Target, a response regulator receiver protein from Methylocaldum: MCRILIVDDNASFRRSLKAFLSSEFARFGIAEAENGEAAMRIIDRSRPELIFMDIKLPDENGLALTRKIKEVYSPAVIILTSYDAIEYREAASACGADYFLSKDAASGAEISKLVQSCLTDSGS

Starting nanobody (VHH): QVQLVESGGGLVQAGGSLRLSCAVSGRTRRIRFMGWFRQAPGKEREFVAGIDTVLGTTYVADSAKGRFTISRDNAKNSVYLQMDSLKPEDTALYYCAAANHAISGLYPRPEYYDYWGQGTQVTVSS

The predicted pose of the binder on its target:
Amino acid sequence: MCRILIVDDNASFRRSLKAFLSSEFARFGIAEAENGEAAMRIIDRSRPELIFMDIKLPDENGLALTRKIKEVYSPAVIILTSYDAIEYREAASACGADYFLSKDAASGAEISKLVQSCLTDSGS
Amino acid sequence: QVQLVESGGGLVQAGGSLRLSCAVSGRTRRIRFMGWFRQAPGKEREFVAGIDTVLGTTYVADSAKGRFTISRDNAKNSVYLQMDSLKPEDTALYYCAAANHAISGLYPRPEYYDYWGQGTQVTVSS
């Protein structure tokens, strides 16, 4: 069962992020989805505790998907995207996202700290 | 349920210092950002300083840069605002606030905070 889900249509980025997270967190199962439909199938089966969500997906808006997910259960959602205007940050807040990171600005160290916070908090 | 309780306010002469404390209790595990705001009579509530509770990044409003420092004591679940070189213009009711998210660029906006304290009065005499 996966604990982390990466939702992003860019296969190169998605695989790079998965490789990084696997090297940092070897014990966590990590799933990938290239679109919203695939993401929802994984969520129905395994209810990942942490979701990295891109805004622009081929079949729907990742912010709208985040709102839908939050209506069902309460995963941590990190918006991780190339679209870094204030309007996207406002919409991310409105949909219940927990963090907003720019793909261009986020560091591996920041991502690692956030993963540890989101998953280690579930034990308490 | 999260409760925030401020302390450390009072009367101080211009040029003096005060240290404000915010004690945080309840269901704190999802708090991602904490901030200090202030409100003078007849004015809007304004951001003073904030801290990302996971990444540790701090933010200080331009009016307070170089004079105020925000810090956090993880062991005590407390956030502090050290205020140095106080001016009469700093006179205000100071509020601690907390949010279940840390979306940078939004932290100066009061509407993005989920929990608020009752406030502690700071009065700076000339």

Residues are numbered sequentially along each chain, not by an antibody scheme. The site spanned the target's strand residues Y99 and F100, the adjoining loop at A97 and D98, and helical stretches from I86 to S93 and from E110 to D121. The nanobody's CDR3 lay against the first stretch and the strand, CDR2 against the second stretch and Y99, and CDR1 near D98, Y99 and D121.

Every structure and effect described here came from a predictive model, and binding was never measured. Each mutant was compared with the parent sequence, meaning the best design up to that point.

## Mutant 1: T57S and A102G

Together, T57S in CDR2 and A102G in CDR3 were predicted to be beneficial. Position 57 had no steady target contact with either side chain. Glycine at 102 gave up alanine's packing on target Y99 but kept the backbone hydrogen bond to target D98. A more flexible backbone may have helped the loop settle, although neither replacement was tested alone. Both were carried into the new parent sequence.

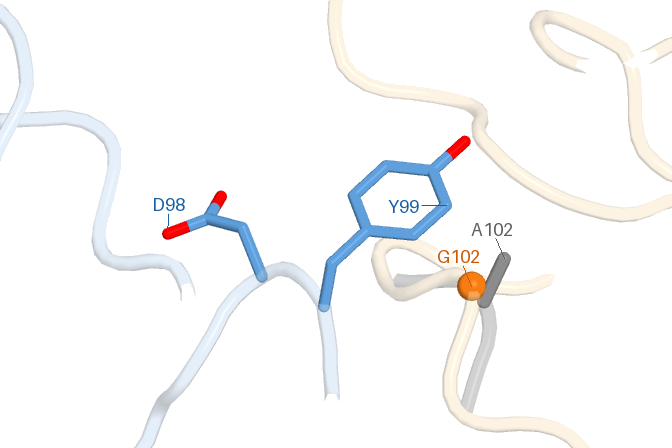
A102G beside target D98 and Y99, with the old side chain in gray, the new in orange and target residues in blue. In every panel, a dashed line is a polar contact in that particular model; the text counts only contacts that most of the models share.

## Mutant 2: L55P

With L55P in CDR2, predicted affinity fell sharply. The leucine had packed against the target helix at E110, K113 and L114, and with proline the model could not place the nanobody reliably. Proline has a shorter reach and constrains the backbone, either of which could have disturbed this fit.

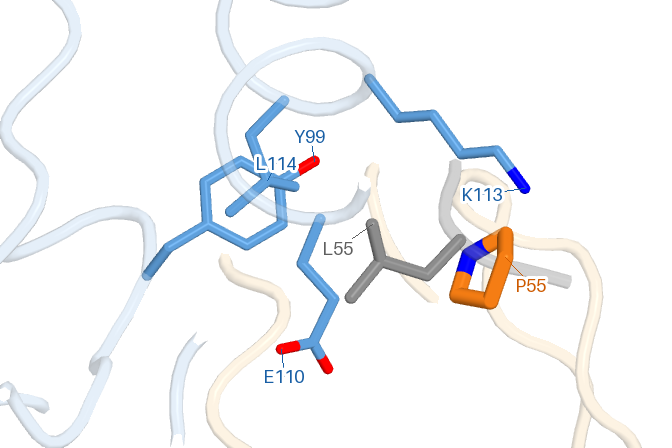
L55P with target Y99, E110, K113 and L114.

## Mutant 3: L55D and I103G

The mutant combining L55D in CDR2 with I103G in CDR3 was predicted to bind far worse, and its binding mode was uncertain. In the parent sequence, I103 nestled among target R89, A92, S93, A97, Y99 and F100. Glycine offered nothing to fill that space, while aspartate at 55 would bring a negative charge toward target E110 and the nonpolar L114. Either could explain the loss.

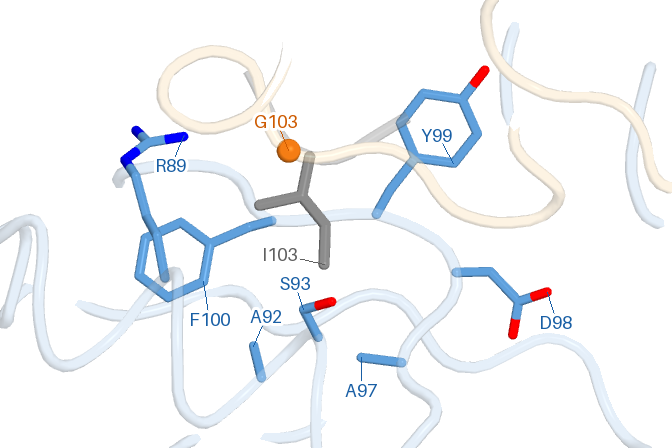
I103G laid onto the parent's pose, among target R89, A92, S93 and A97 to F100.

## Mutant 4: D52S

D52S in CDR2 was predicted to be strongly deleterious. The aspartate had hydrogen-bonded to target Y99, whereas serine made no lasting contact, and the binder's V54 also lost its packing on that tyrosine. A carboxylate is a good acceptor for a tyrosine hydroxyl, and the shorter, neutral serine apparently could not stand in for it.

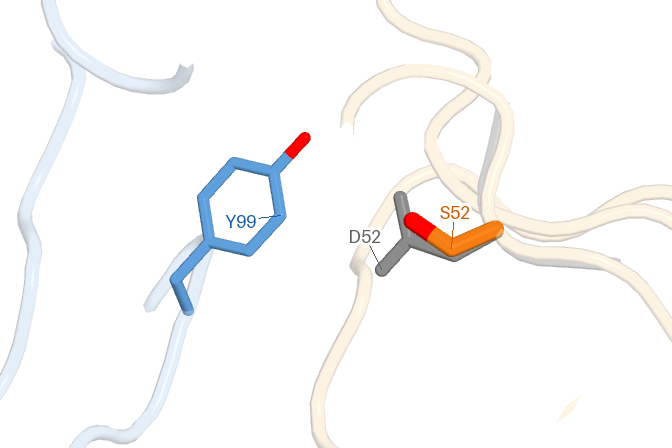
D52S next to target Y99.

## Mutant 5: N100R

Predicted affinity rose with N100R in CDR3. Asparagine and arginine alike only grazed target D98, but the binder's L55 gained packing on target Y99. The added positive charge may have suited the acidic D98 nearby, or the effect may have come through loop shape; the contacts did not settle this. The replacement joined T57S and A102G in the parent sequence.

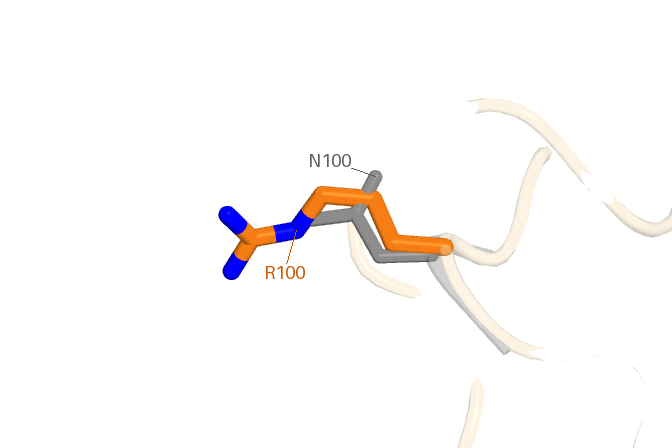
N100R, with no target residue near enough to be drawn.

## Mutant 6: R32H

For R32H in CDR1, the model predicted much weaker binding. Histidine still packed on target Y99, as arginine had, but the surrounding contacts shifted. The binder's H101 moved from target D98 to G96 and the backbone of A97, while R29 lost its packing on target D121 and I103 its packing on A97. Arginine's length and charge probably suited a position close to the acidic D98 and D121.

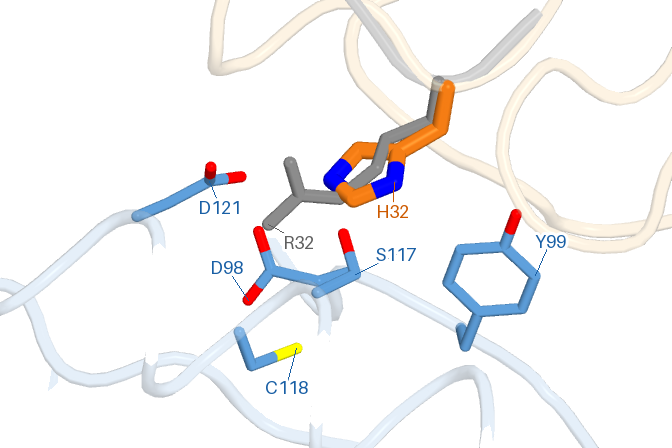
R32H with target D98, Y99, S117, C118 and D121.

## Mutant 7: D52V and L55I

Pairing D52V with L55I in CDR2 lowered predicted affinity steeply. Valine could not hydrogen-bond to target Y99 and hardly reached it. Isoleucine kept the helix contacts at target E110, K113 and L114 but also lost Y99. The binder's R32 gained a salt bridge to target D98, while H101 lost its packing there. Given the result for D52S, removing the aspartate may have been enough, leaving the effect of L55I unknown.

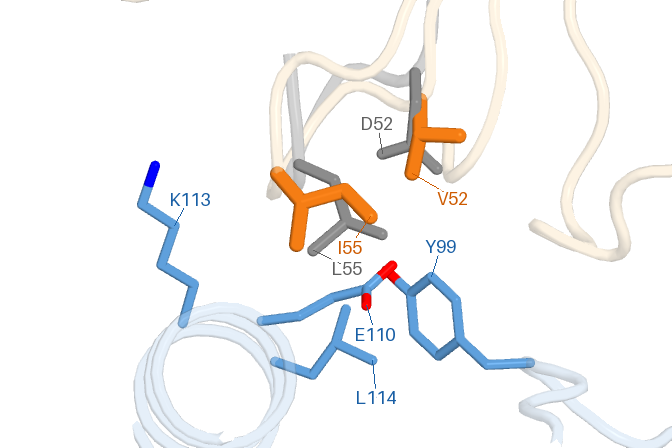
D52V and L55I facing target Y99, E110, K113 and L114.

## Mutant 8: R109K and Y112D

The CDR3 replacements R109K and Y112D were predicted to be highly deleterious, and no dependable pose emerged. R109 had formed a salt bridge with target E90, and Y112 had rested on target S93. Lysine kept the charge without arginine's broad hydrogen-bonding group, and aspartate exchanged an aromatic surface for an acid near the E90 helix. Their separate effects could not be told apart.

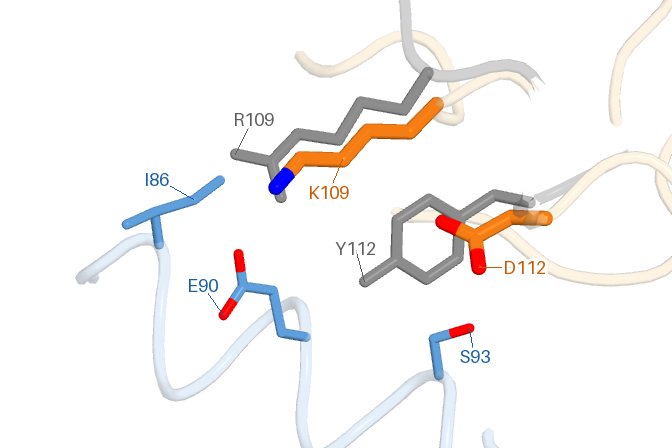
R109K and Y112D laid onto the parent's pose, near target I86, E90 and S93.

## Mutant 9: R109N

On its own, R109N in CDR3 was predicted to bind far worse. The short, neutral asparagine lost the salt bridge to target E90 and found no other stable partner. Across the interface, the binder's L55 also came away from target Y99, suggesting that the ion pair helped position the whole nanobody.

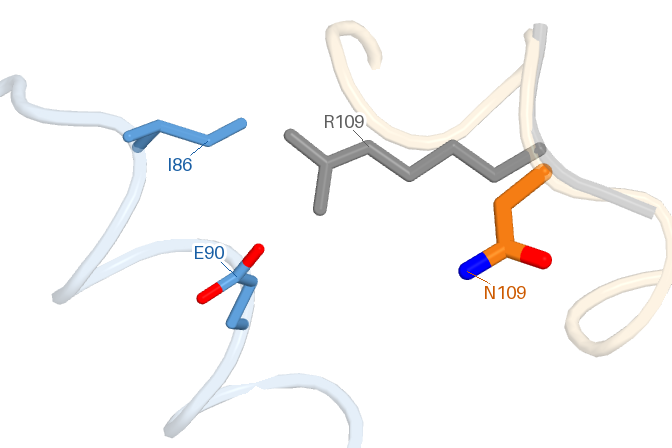
R109N beside target I86 and E90.

## Mutant 10: R30N and G102A

A large drop in predicted affinity followed R30N in CDR1 combined with G102A in CDR3. R30 had formed a salt bridge with target D98, despite lying near the like-charged K70, and asparagine engaged neither. Alanine at 102 kept the backbone bond to D98 and again packed on target Y99, but the binder's D52 and L55 lost their contacts with that ring. A new hydrogen bond from R32 to target S117 did not compensate. The missing salt bridge, crowding at Y99 or both may have been responsible.

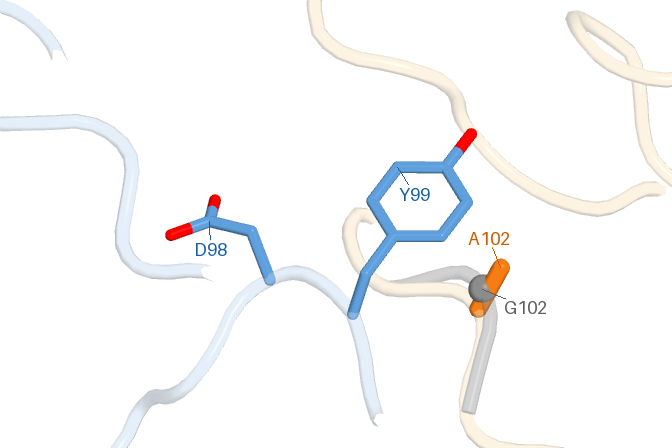
G102A against target D98 and Y99.

## Mutant 11: D52T

D52T in CDR2 was predicted to weaken binding greatly. Threonine kept neither the hydrogen bond nor the packing on target Y99. The binder's L55 lost target Y99 and L114, and H101 lost D98, although R32 formed a salt bridge with D98. As with serine, a hydroxyl seemed a poor substitute for the carboxylate.

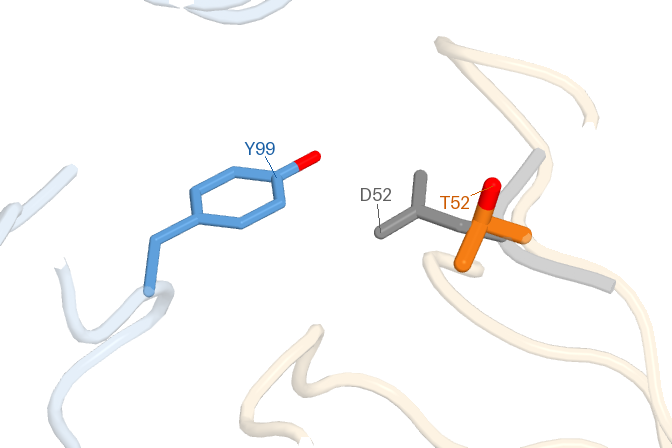
D52T next to target Y99.

## Mutant 12: G102H and S104A

With G102H and S104A in CDR3, the nanobody was predicted to bind much worse. The backbone hydrogen bonds survived, from 102 to target D98 and from 104 to target R89. Histidine packed on target Y99, while the binder's D52 and L55 stopped doing so. L106 gained target I86, and I103 lost target A92. As in mutant 10, a side chain at 102 may have competed with CDR2 for the tyrosine, though S104A could have contributed.

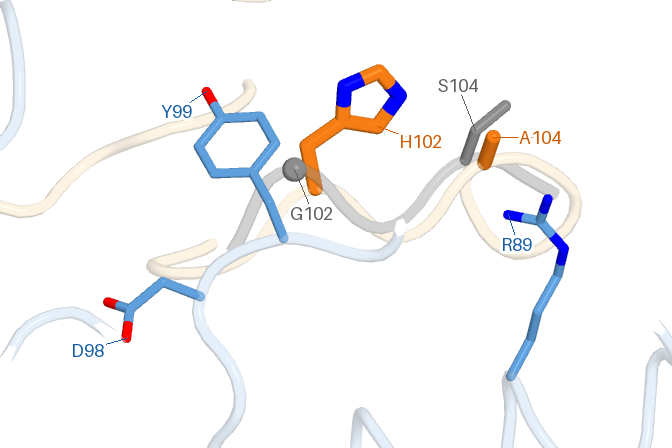
G102H and S104A with target R89, D98 and Y99.

## Mutant 13: V54I and S104D

Predicted affinity fell with V54I in CDR2 and S104D in CDR3. Isoleucine packed where valine had, on target Y99, K113, L114 and S117. Aspartate retained the backbone hydrogen bond to target R89 but gained no salt bridge with it. The binder's R29 lost its packing on target D121, and otherwise the contacts offered little explanation.

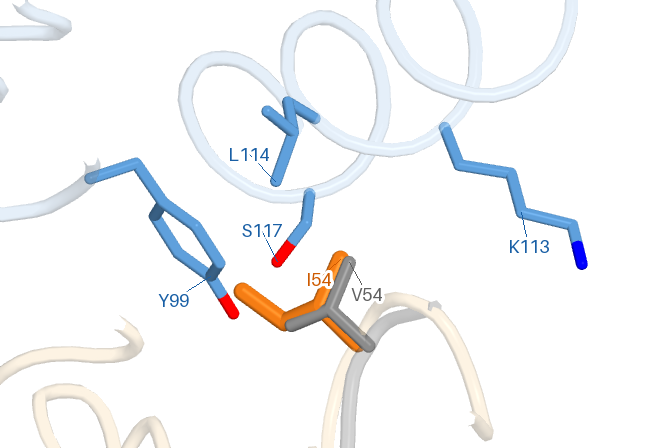
V54I against target Y99, K113, L114 and S117.

## Mutant 14: D52N and R109G

D52N in CDR2 together with R109G in CDR3 was predicted to be severely deleterious, leaving the pose unresolved. Asparagine resembled the aspartate that had bonded to target Y99 but lacked its charge, and glycine could not form the salt bridge to target E90. Since losing R109 alone had already been costly in the model, this mutant could not show whether asparagine was tolerated at 52.

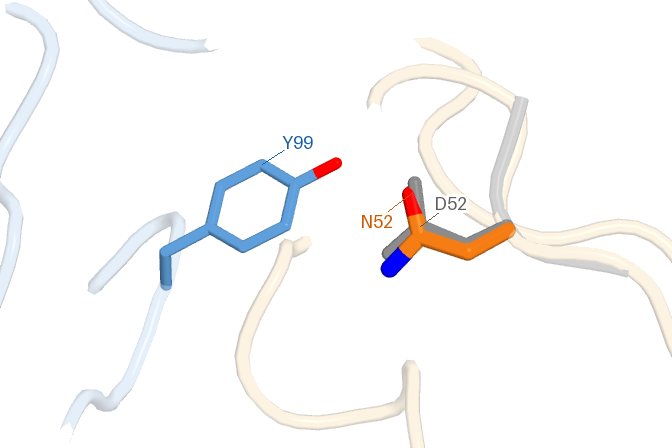
D52N laid onto the parent's pose, near target Y99.

## Mutant 15: R29P and R100Y

The mutant carrying R29P in CDR1 and R100Y in CDR3 was predicted to bind worse. Proline lost arginine's packing on target D121 and its hydrogen bond to that residue's backbone. Tyrosine at 100 lost the slight contact with target D98, while the binder's R32 gained a hydrogen bond to target S117. Both replacements removed positive charge near acidic target residues, a plausible shared cause.

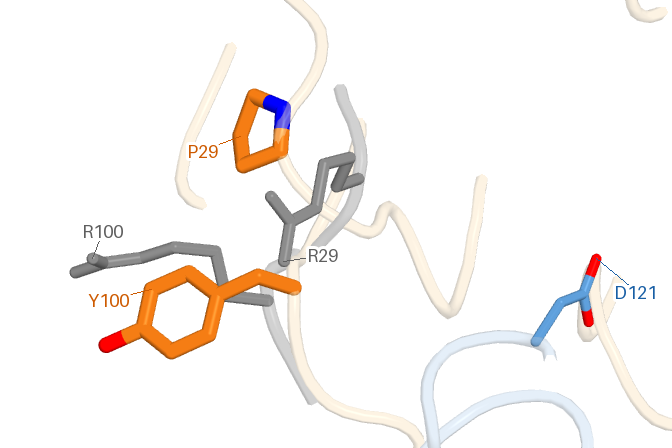
R29P beside target D121.

## Mutant 16: I103V

I103V in CDR3 caused a steep fall in predicted affinity. Valine still touched target R89, S93 and F100 but no longer reached A92, A97 or Y99. The binder's H101 also lost target D98, and L106 lost target R89. Being just one carbon smaller, valine apparently underfilled the pocket and loosened the loop around it.

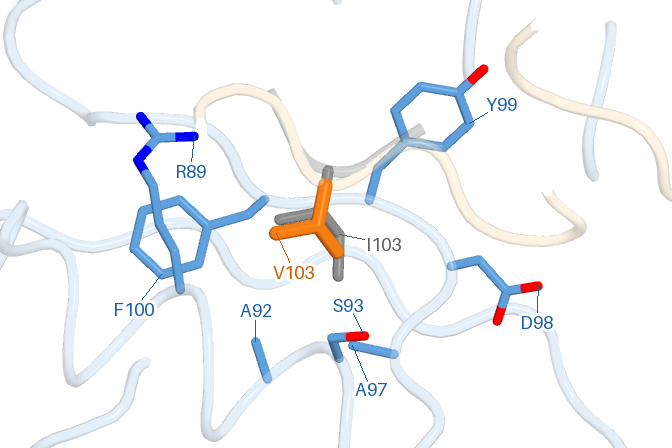
I103V among target R89, A92, S93 and A97 to F100.

## The resulting design

The best design was mutant 5, carrying T57S, N100R and A102G. It was predicted to bind far better than the starting nanobody, with a confidently modelled interface.

Final sequence: QVQLVESGGGLVQAGGSLRLSCAVSGRTRRIRFMGWFRQAPGKEREFVAGIDTVLGSTYVADSAKGRFTISRDNAKNSVYLQMDSLKPEDTALYYCAAARHGISGLYPRPEYYDYWGQGTQVTVSS

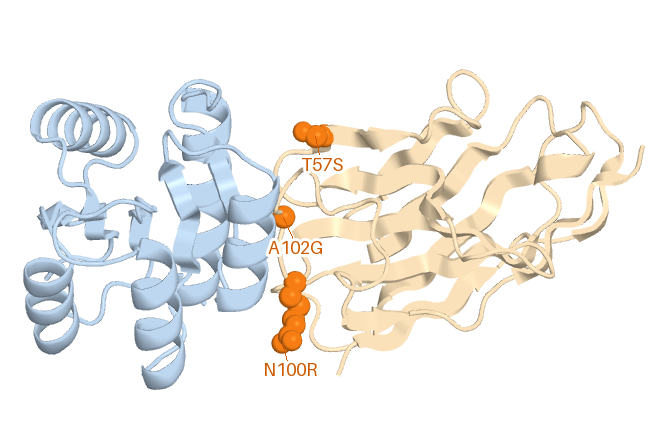
The whole final complex, with the target in pale blue, the binder in pale orange and side chains that differ from the start as orange spheres.

## What the target wants

The predictions favored a binder built around target Y99 and the neighboring pocket. At binder position 52 they favored aspartate, hydrogen-bonded to the tyrosine, and at 103 an isoleucine filling the space between the R89 to S93 helix and the strand. V54 and L55 supplied nonpolar packing on Y99 and the helix at K113 and L114. Glycine at 102 preserved the backbone bond to D98 and may have left room for CDR2, though it was never tested in isolation.

Around this core, the predictions favored arginine: at 109 for target E90, at 32 beside Y99, and at 100 near D98. The evidence for keeping R29, R30 and Y112 came only from combined replacements.

The clearest things to avoid were serine or threonine at 52, proline at 55, valine at 103, histidine at 32 and asparagine at 109. Even conservative replacements could carry large predicted costs, so size and charge at these positions are best kept as they were.